# Designing a nanobody against a YdhG-like domain-containing protein

Target, a YdhG-like domain-containing protein from Bacteroidota: MGNVEDFISQLENDQKEIMLYFHELLAHQLELEDRIRFKIPFYYHKSWVCYLNPIKKNAVELAFLFGQELSNQQGLLEANGRKQVAGIRFSKVEEIPVDLVYEVIQEALMLDEMKYNKRKSKSP

Starting nanobody (both chains are numbered sequentially): EVQLVESGGGLVQPGGSLTLSCAASGSTFGDYDFAWYRQAPGKKRELVAGILRSGVAIYMDSVKGRFTISRDNAKNSVYLQMNSLRAEDTAVYYCTAEKFVRGGPYDPEYWGQGTLVTVSS

Modelled complex:
């Protein structure tokens, strides 16, 4: 019932623009499965990888469920008191450092694949 | 087919703490993701925190650093530790459960009855 595109259509201004950018990247270019979970868009590869969280009325966080296991070589990820999740907050679409964010997303997909393969090998 | 029963609500002073509990029964606990929602008088129901079956926790900004969600699969229970409580945290808190099956049919969302938290001096 909760279509991610319908969710984004109800946002306004910079939040909508940021969400549209990431949805196009995650769902259409990278072909991740998208679903509304906990009232926000989540993205699935072999398991749940990341979500887009609108913050108040002026920002969006791209959050990675196992973000604290990522290298953070780009210096973009912030835990903000969380134990597993880390994310990147944006206030305007032109603030998105697209090449660096893409690297973070690719690392997260690689981590997801590694965790999937580990689960597969637990039983001979 | 999942039944959820919240407990632990009550009256507390600003700056105080409470732990909410949610006991789940009826189906395999480990297959579910859980969340806490709250609804203050005259306001829309809002997400507070969620916890995936993997154990990963998700928090709304208003509660980050103050609230901790956890789950104990052995006790079929979900908890919300609430610290540094404020008047704006006053609400009825609801436990919810949802099961995601990739490519599967509709997964119903289950709700508890709610437990009242009042933060007042």
């Amino acid at each position: 019932m909760g279509n991610v595109e319908d969710f984004i259509s109800q946002l306004e201004n910079d939040q909508k623009e940021i969400m549209l950018y990431f949805h196009e990247l995650l769902a259409h270019q990278l072909e991740l499965e998208d679903r509304i979970r906990f009232k926000i868009p989540f993205y699935y590869h072999k398991s749940w990888v990341c979500y887009l969280n609108p913050i108040k009325k002026n920002a969006v966080e791209l959050a990675f469920l196992f973000g604290q296991e990522l290298s953070n070589q780009q210096g973009l990820l912030e835990a903000n008191g969380r134990k597993q999740v880390a994310g990147i907050r944006f206030s305007k679409v032109e603030e998105i450092p697209v090449d660096l964010v893409y690297e973070v997303i690719q690392e997260a997909l690689m981590l997801d694949e590694m965790k999937y393969n580990k689960r597969k090998s637990k039983s001979p | 087919e999942v039944q959820l029963v919240e407990s632990g609500g009550g009256l507390v002073q600003p700056g105080g703490s409470l732990t909410l509990s949610c006991a789940a029964s009826g189906s395999t606990f480990g297959d579910y993701d859980f969340a806490w929602y709250r609804q203050a008088p005259g306001k829309k129901r809002e997400l507070v925190a969620g916890i995936l079956r993997s154990g990963v926790a998700i928090y709304m900004d208003s509660v980050k650093g103050r609230f901790t969600i956890s789950r104990d699969n052995a006790k079929n229970s979900v908890y919300l530790q609430m610290n540094s409580l404020r008047a704006e945290d006053t609400a009825v808190y609801y436990c919810t459960a949802e099961k995601f099956v990739r490519g599967g049919p509709y997964d119903p969302e289950y709700w508890g009855q709610g437990t009242l938290v009042t933060v007042s001096s």

All structures and binding effects here are computed, and none has been tested experimentally.

## CDR2 and the CDR3 loop

Does changing the binder's glycine 50 to lysine, serine 54 to asparagine and arginine 102 to phenylalanine make a better binder? Gly50 and Ser54 graze target Phe38 and Phe66, respectively, while Arg102 forms a salt bridge with target Glu33 and rests against Tyr44.

No, it is predicted to be poorer, and the starting design remains the parent sequence. The variant cannot be placed reliably. Losing the salt bridge or crowding target Phe38 could be responsible.

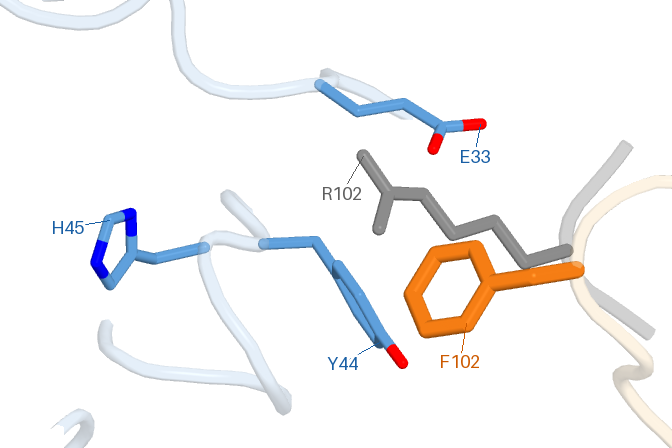
Arginine 102 to phenylalanine, overlaid on the parent pose, with the old side chain gray, the new one orange, and target Glu33, Tyr44 and His45 blue. Each close-up shows one of several predicted models, with close polar atoms joined by dashes; only those that persist from model to model count as bonds in the text.

Does changing valine 56 to isoleucine and proline 105 to glutamate make the association less stable? Binder Val56 lies against target Leu65, Phe66 and Gln84, with a backbone hydrogen bond to Gln84. Pro105 has no lasting contact.

No, the modelled association becomes more stable, and both edits are kept. Ile56 retains those neighbours without the hydrogen bond, and Glu105 finds no steady partner. Binder Asp33 now meets target Phe38, while target Arg35 gains a backbone hydrogen bond with binder Val101 and a salt bridge with Asp107. Fuller hydrophobic packing or added negative charge near a basic surface may help.

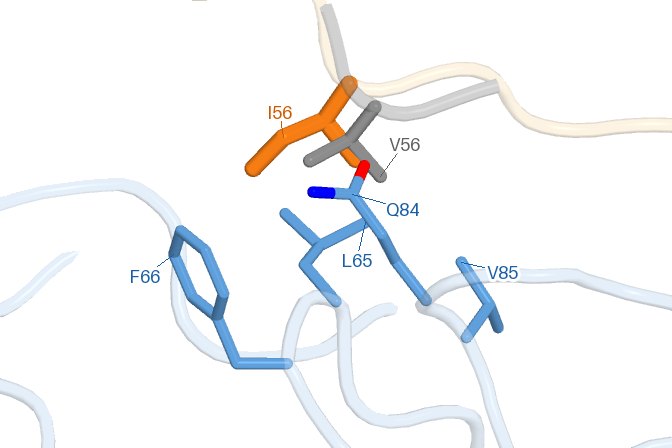
Valine 56 to isoleucine, beside target Leu65, Phe66, Gln84 and Val85.

## Opposite target Arg35 and Arg37

What is the binding outcome of changing aspartate 107 to arginine? Binder Asp107 forms salt bridges with target Arg35 and Arg37.

A large predicted reduction, so the edit is dropped. No dependable pose emerges, but this lone edit probably replaces attraction to the arginines with repulsion.

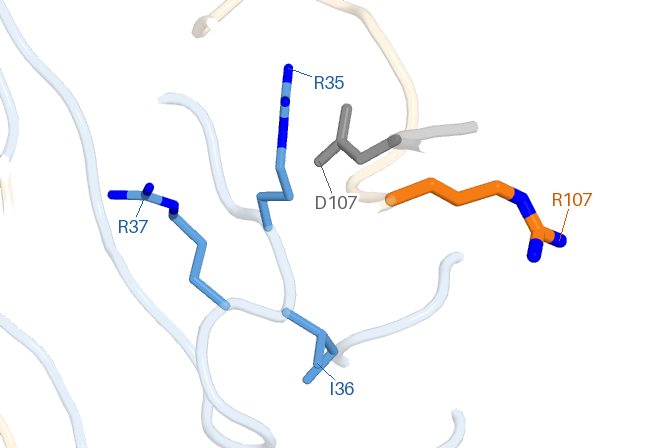
Aspartate 107 to arginine, near target Arg35, Ile36 and Arg37.

Would changing glycine 55 to histidine and aspartate 107 to phenylalanine improve on the parent sequence? Binder Gly55 has no regular partner, while Asp107 pairs with those target arginines.

No, this is a predicted setback, and neither edit stays. The binding geometry is uncertain. An aromatic ring cannot replace salt bridges, though the histidine may also contribute.

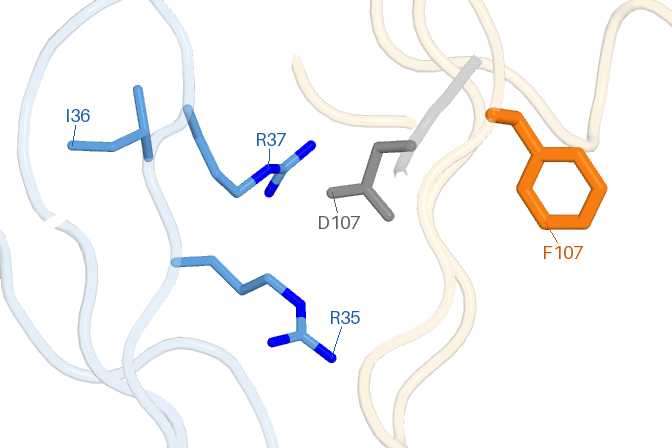
Aspartate 107 to phenylalanine, near target Arg35, Ile36 and Arg37.

Suppose valine 101 to lysine and aspartate 107 to glutamine are introduced: what happens to binding? Both binder residues engage target Arg35, Val101 through a backbone hydrogen bond, and Asp107 also holds Arg37.

It is expected to weaken greatly, so the parent sequence stands. No clear pose is found. Glutamine is polar but neutral, and lysine adds positive charge, again suggesting that this patch prefers an acid.

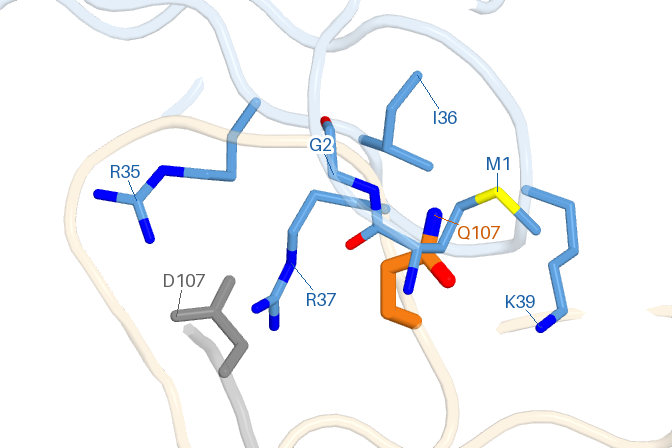
Aspartate 107 to glutamine, overlaid on the parent pose near target Arg35, Arg37 and Lys39.

## Around target Phe38, Leu65 and Phe66

With isoleucine 51 to tyrosine and isoleucine 56 to valine, would the binder be poorer? Its Ile51 brushes target Phe38, and Ile56 sits against target Leu65, Phe66 and Gln84.

Yes, far poorer by prediction, and both edits are discarded. The variant has no trustworthy placement. Since the starting design accommodates Val56, the bulky tyrosine is a plausible additional burden.

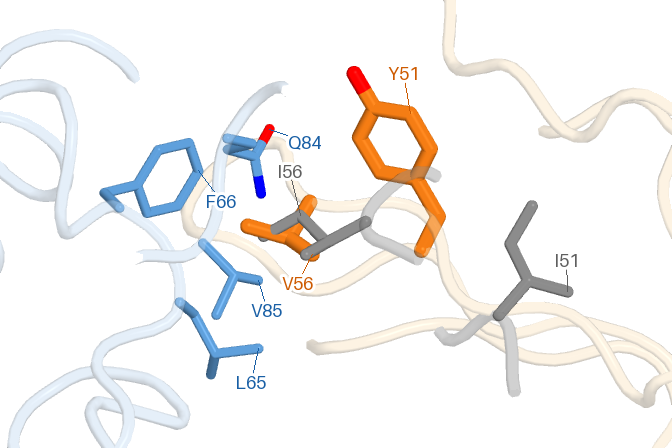
Isoleucine 56 to valine and isoleucine 51 to tyrosine, with target Leu65, Phe66 and Gln84.

Is a version with glycine 50 to phenylalanine, isoleucine 56 to lysine and alanine 57 to leucine a better binder? Gly50 and Ala57 skim target Phe38 and Val85, respectively, while Ile56 covers the target's Leu65 patch.

No, it is predicted to be much poorer and is set aside. Its contacts are unresolved. Charge on a hydrophobic patch and extra bulk at small positions could each hurt.

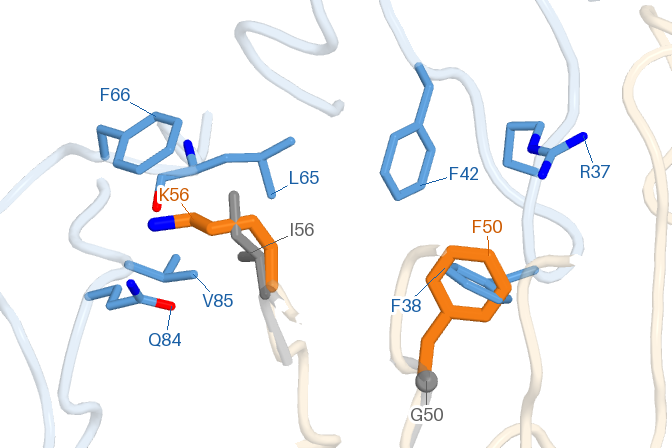
Isoleucine 56 to lysine and glycine 50 to phenylalanine, overlaid on the parent pose near target Phe38, Leu65 and Phe66.

## The rim of the interface

Does changing serine 54 to asparagine, lysine 99 to leucine and glycine 104 to serine destabilize the association? Binder Ser54 now lacks a steady contact, while Lys99 and Gly104 just reach target Arg37 and Arg35, respectively.

No, predicted stability rises, and all three edits enter the parent sequence. Ser104 makes a backbone hydrogen bond with target Arg35, Asn54 grazes Phe66, and Leu99 brushes Arg37. The new bond and the removal of positive charge beside an arginine may both help, but this round cannot separate them.

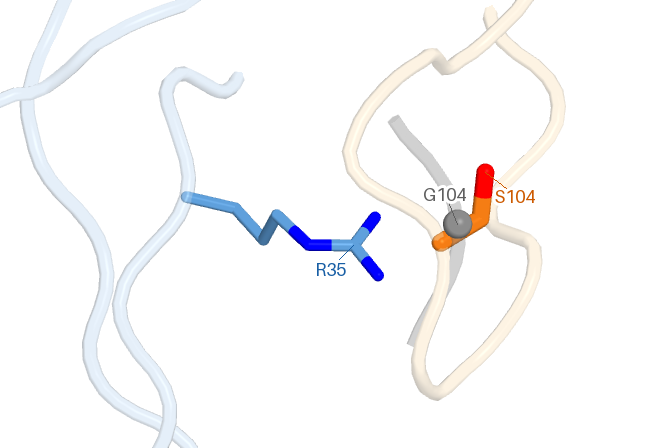
Glycine 104 to serine, beside target Arg35.

What does changing arginine 53 to lysine do to binding? Binder Arg53 has no persistent contact with the target.

It brings a computed improvement and is carried forward. Lys53 has no steady partner either, so the contacts do not explain the gain.

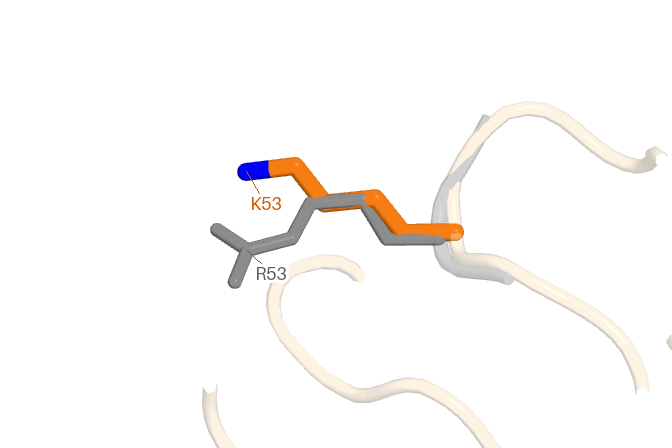
Arginine 53 to lysine, with no target residue close enough to draw.

## Target Arg37, Phe38 and their surroundings

Would swapping the parent sequence for one with glycine 30 to serine and glutamate 98 to tyrosine help? Binder Gly30 makes no regular contact. Glu98 nestles against target Arg37 and Phe38, with backbone hydrogen bonds to both and a salt bridge to Arg37.

No, the prediction is a large setback, and the swap is rejected. Ser30 stays unengaged, and Tyr98 keeps the packing without the polar bonds. The binder shifts, gaining contacts with target Trp48 and Phe42 but losing the salt bridge from its Asp61 to target Arg89. The lost bonds plausibly outweigh the gains.

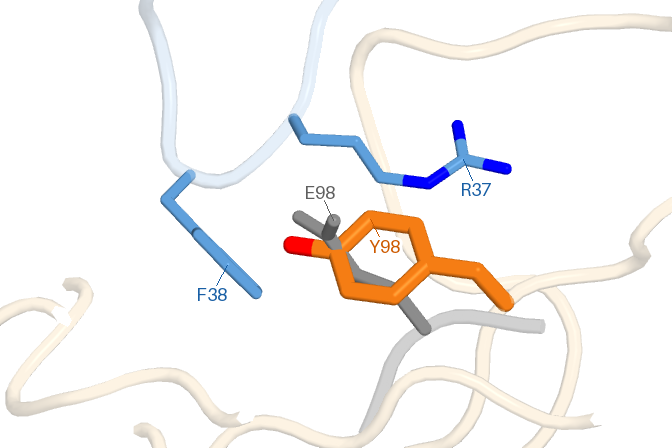
Glutamate 98 to tyrosine, beside target Arg37 and Phe38.

Suppose glutamate 98 to tyrosine comes with leucine 52 to valine and valine 101 to glutamine: what happens then? Binder Glu98 grips target Arg37 and Phe38, Leu52 touches target Phe38, Trp48 and Leu65, and Val101 bonds to target Arg35.

Predicted binding changes little, and the parent sequence stays. Tyr98 again loses the polar bonds, Gln101 only grazes target Arg35, and Val52 trades target Leu65 for Phe42. In a shifted pose, binder Asp33 presses against target Arg37 and Trp48. This repacking may compensate, so the cost of replacing Glu98 appears to depend on the accompanying edits.

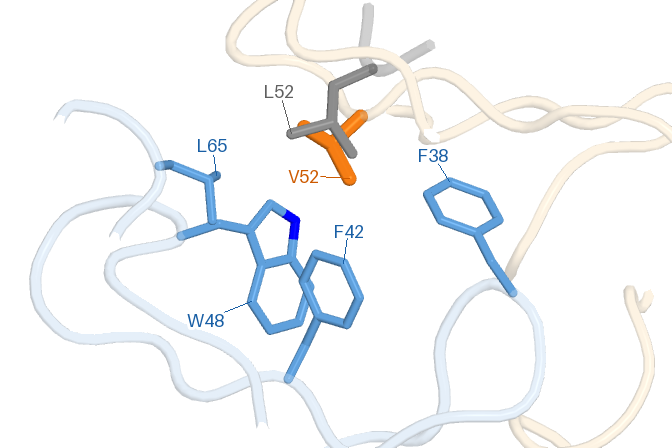
Leucine 52 to valine, among target Phe38, Phe42, Trp48 and Leu65.

Would alanine 35 to leucine and phenylalanine 100 to leucine leave a poorer binder? Its Ala35 meets target Phe38, and Phe100 lies against target Arg35, Tyr44 and Trp48.

Yes, a far poorer one in the modelling, and neither edit is kept. With no reliable pose, the reasons are tentative: Leu35 may crowd the interface, while Leu100 lacks the ring's broad surface.

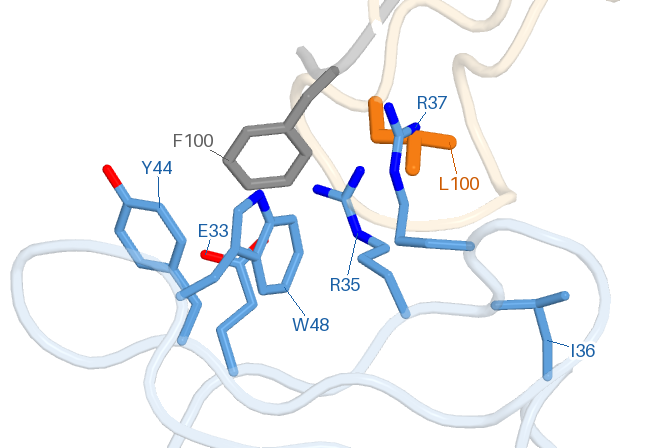
Phenylalanine 100 to leucine, overlaid on the parent pose near target Arg35, Tyr44 and Trp48.

Is the binder better with phenylalanine 34 to proline, glutamate 98 to valine and glycine 103 to asparagine? Phe34 skims target Phe38, Glu98 holds target Arg37 and Phe38, and Gly103 has a backbone hydrogen bond with target Glu33.

No, it is predicted to be poorer and is not retained. Pro34 and Asn103 preserve the earlier contacts, but Val98 merely rests against target Arg37, and the bridge to target Arg89 disappears. Lost polar bonds or backbone strain from proline may explain the decline.

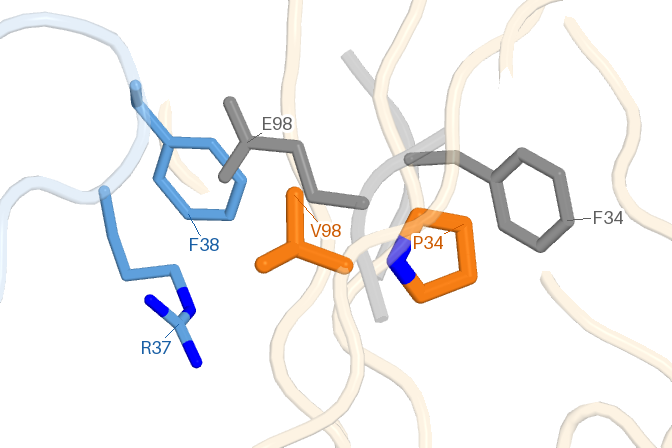
Glutamate 98 to valine and phenylalanine 34 to proline, beside target Arg37 and Phe38.

Does changing isoleucine 56 to aspartate, leucine 99 to isoleucine and glycine 103 to alanine loosen the association? Binder Ile56 covers target Leu65 and Phe66, Leu99 brushes target Arg37, and Gly103 bonds to target Glu33.

Yes, computed stability falls sharply, and the edits are dropped. No convincing pose remains. Aspartate on a hydrophobic patch is a likely cause, echoing the round with Lys56, though neither edit is tested alone.

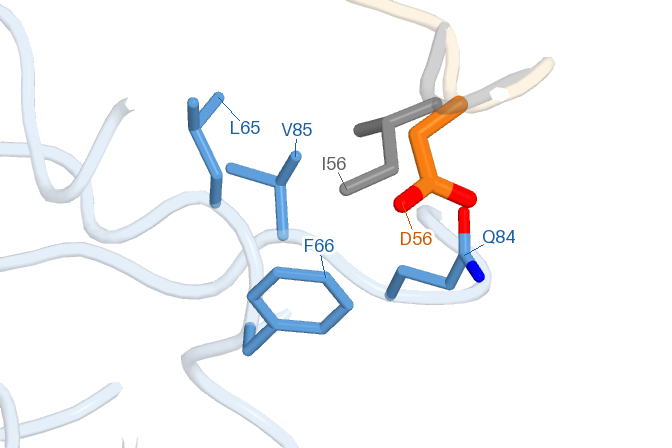
Isoleucine 56 to aspartate, overlaid on the parent pose near target Leu65 and Phe66.

What is the outcome of aspartate 33 to serine, glutamate 98 to glycine and tyrosine 106 to phenylalanine? Both binder acids pair with target Arg37 and touch Phe38, while Tyr106 has no steady partner.

A large reduction in predicted binding, leaving the parent sequence unchanged. The variant's placement is uncertain, but removing both acids probably deprives target Arg37 of much of its charge pairing.

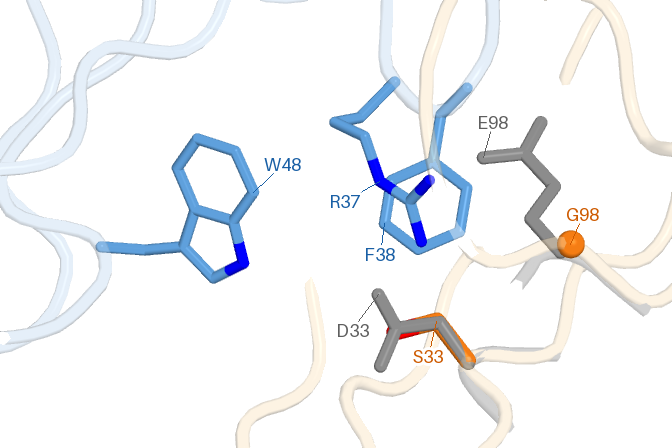
Glutamate 98 to glycine and aspartate 33 to serine, overlaid on the parent pose near target Arg37, Phe38 and Trp48.

## The whole interface

The best design carries arginine 53 to lysine, serine 54 to asparagine, valine 56 to isoleucine, lysine 99 to leucine, glycine 104 to serine and proline 105 to glutamate. It is predicted to bind far better than the start, with moderate confidence in its interface.

Final sequence: EVQLVESGGGLVQPGGSLTLSCAASGSTFGDYDFAWYRQAPGKKRELVAGILKNGIAIYMDSVKGRFTISRDNAKNSVYLQMNSLRAEDTAVYYCTAELFVRGSEYDPEYWGQGTLVTVSS

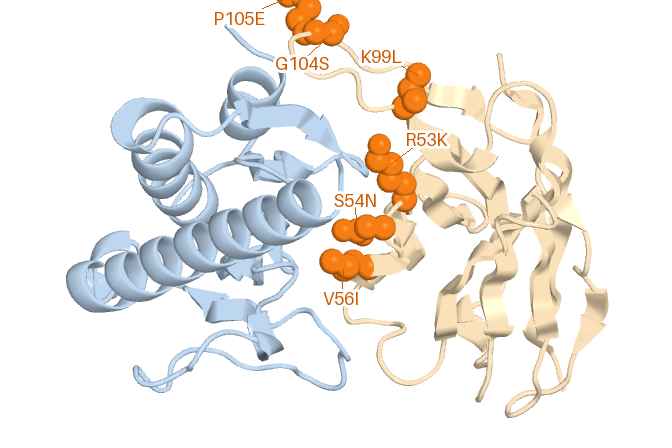
The final complex, with the target pale blue, the binder pale orange and the changed side chains as orange spheres.

The predictions favor acids facing the target's arginines: binder Asp107 for Arg35 and Arg37, with Asp33 and Glu98 also holding Arg37. Evidence is clearest for Asp107, while Glu98 is replaceable in one combination. Binder positions 101, 103 and 104 add backbone hydrogen bonds, and Arg102 pairs with target Glu33.

They also favor hydrophobic side chains at binder positions 52, 56 and 58 over the target's Phe38, Leu65 and Phe66 surface, an aromatic ring at 100, and small residues at 35 and 50. Avoid positive charge at 107 and, on the weaker evidence of combined edits, a neutral residue there, either charge at 56, or added bulk beside target Phe38.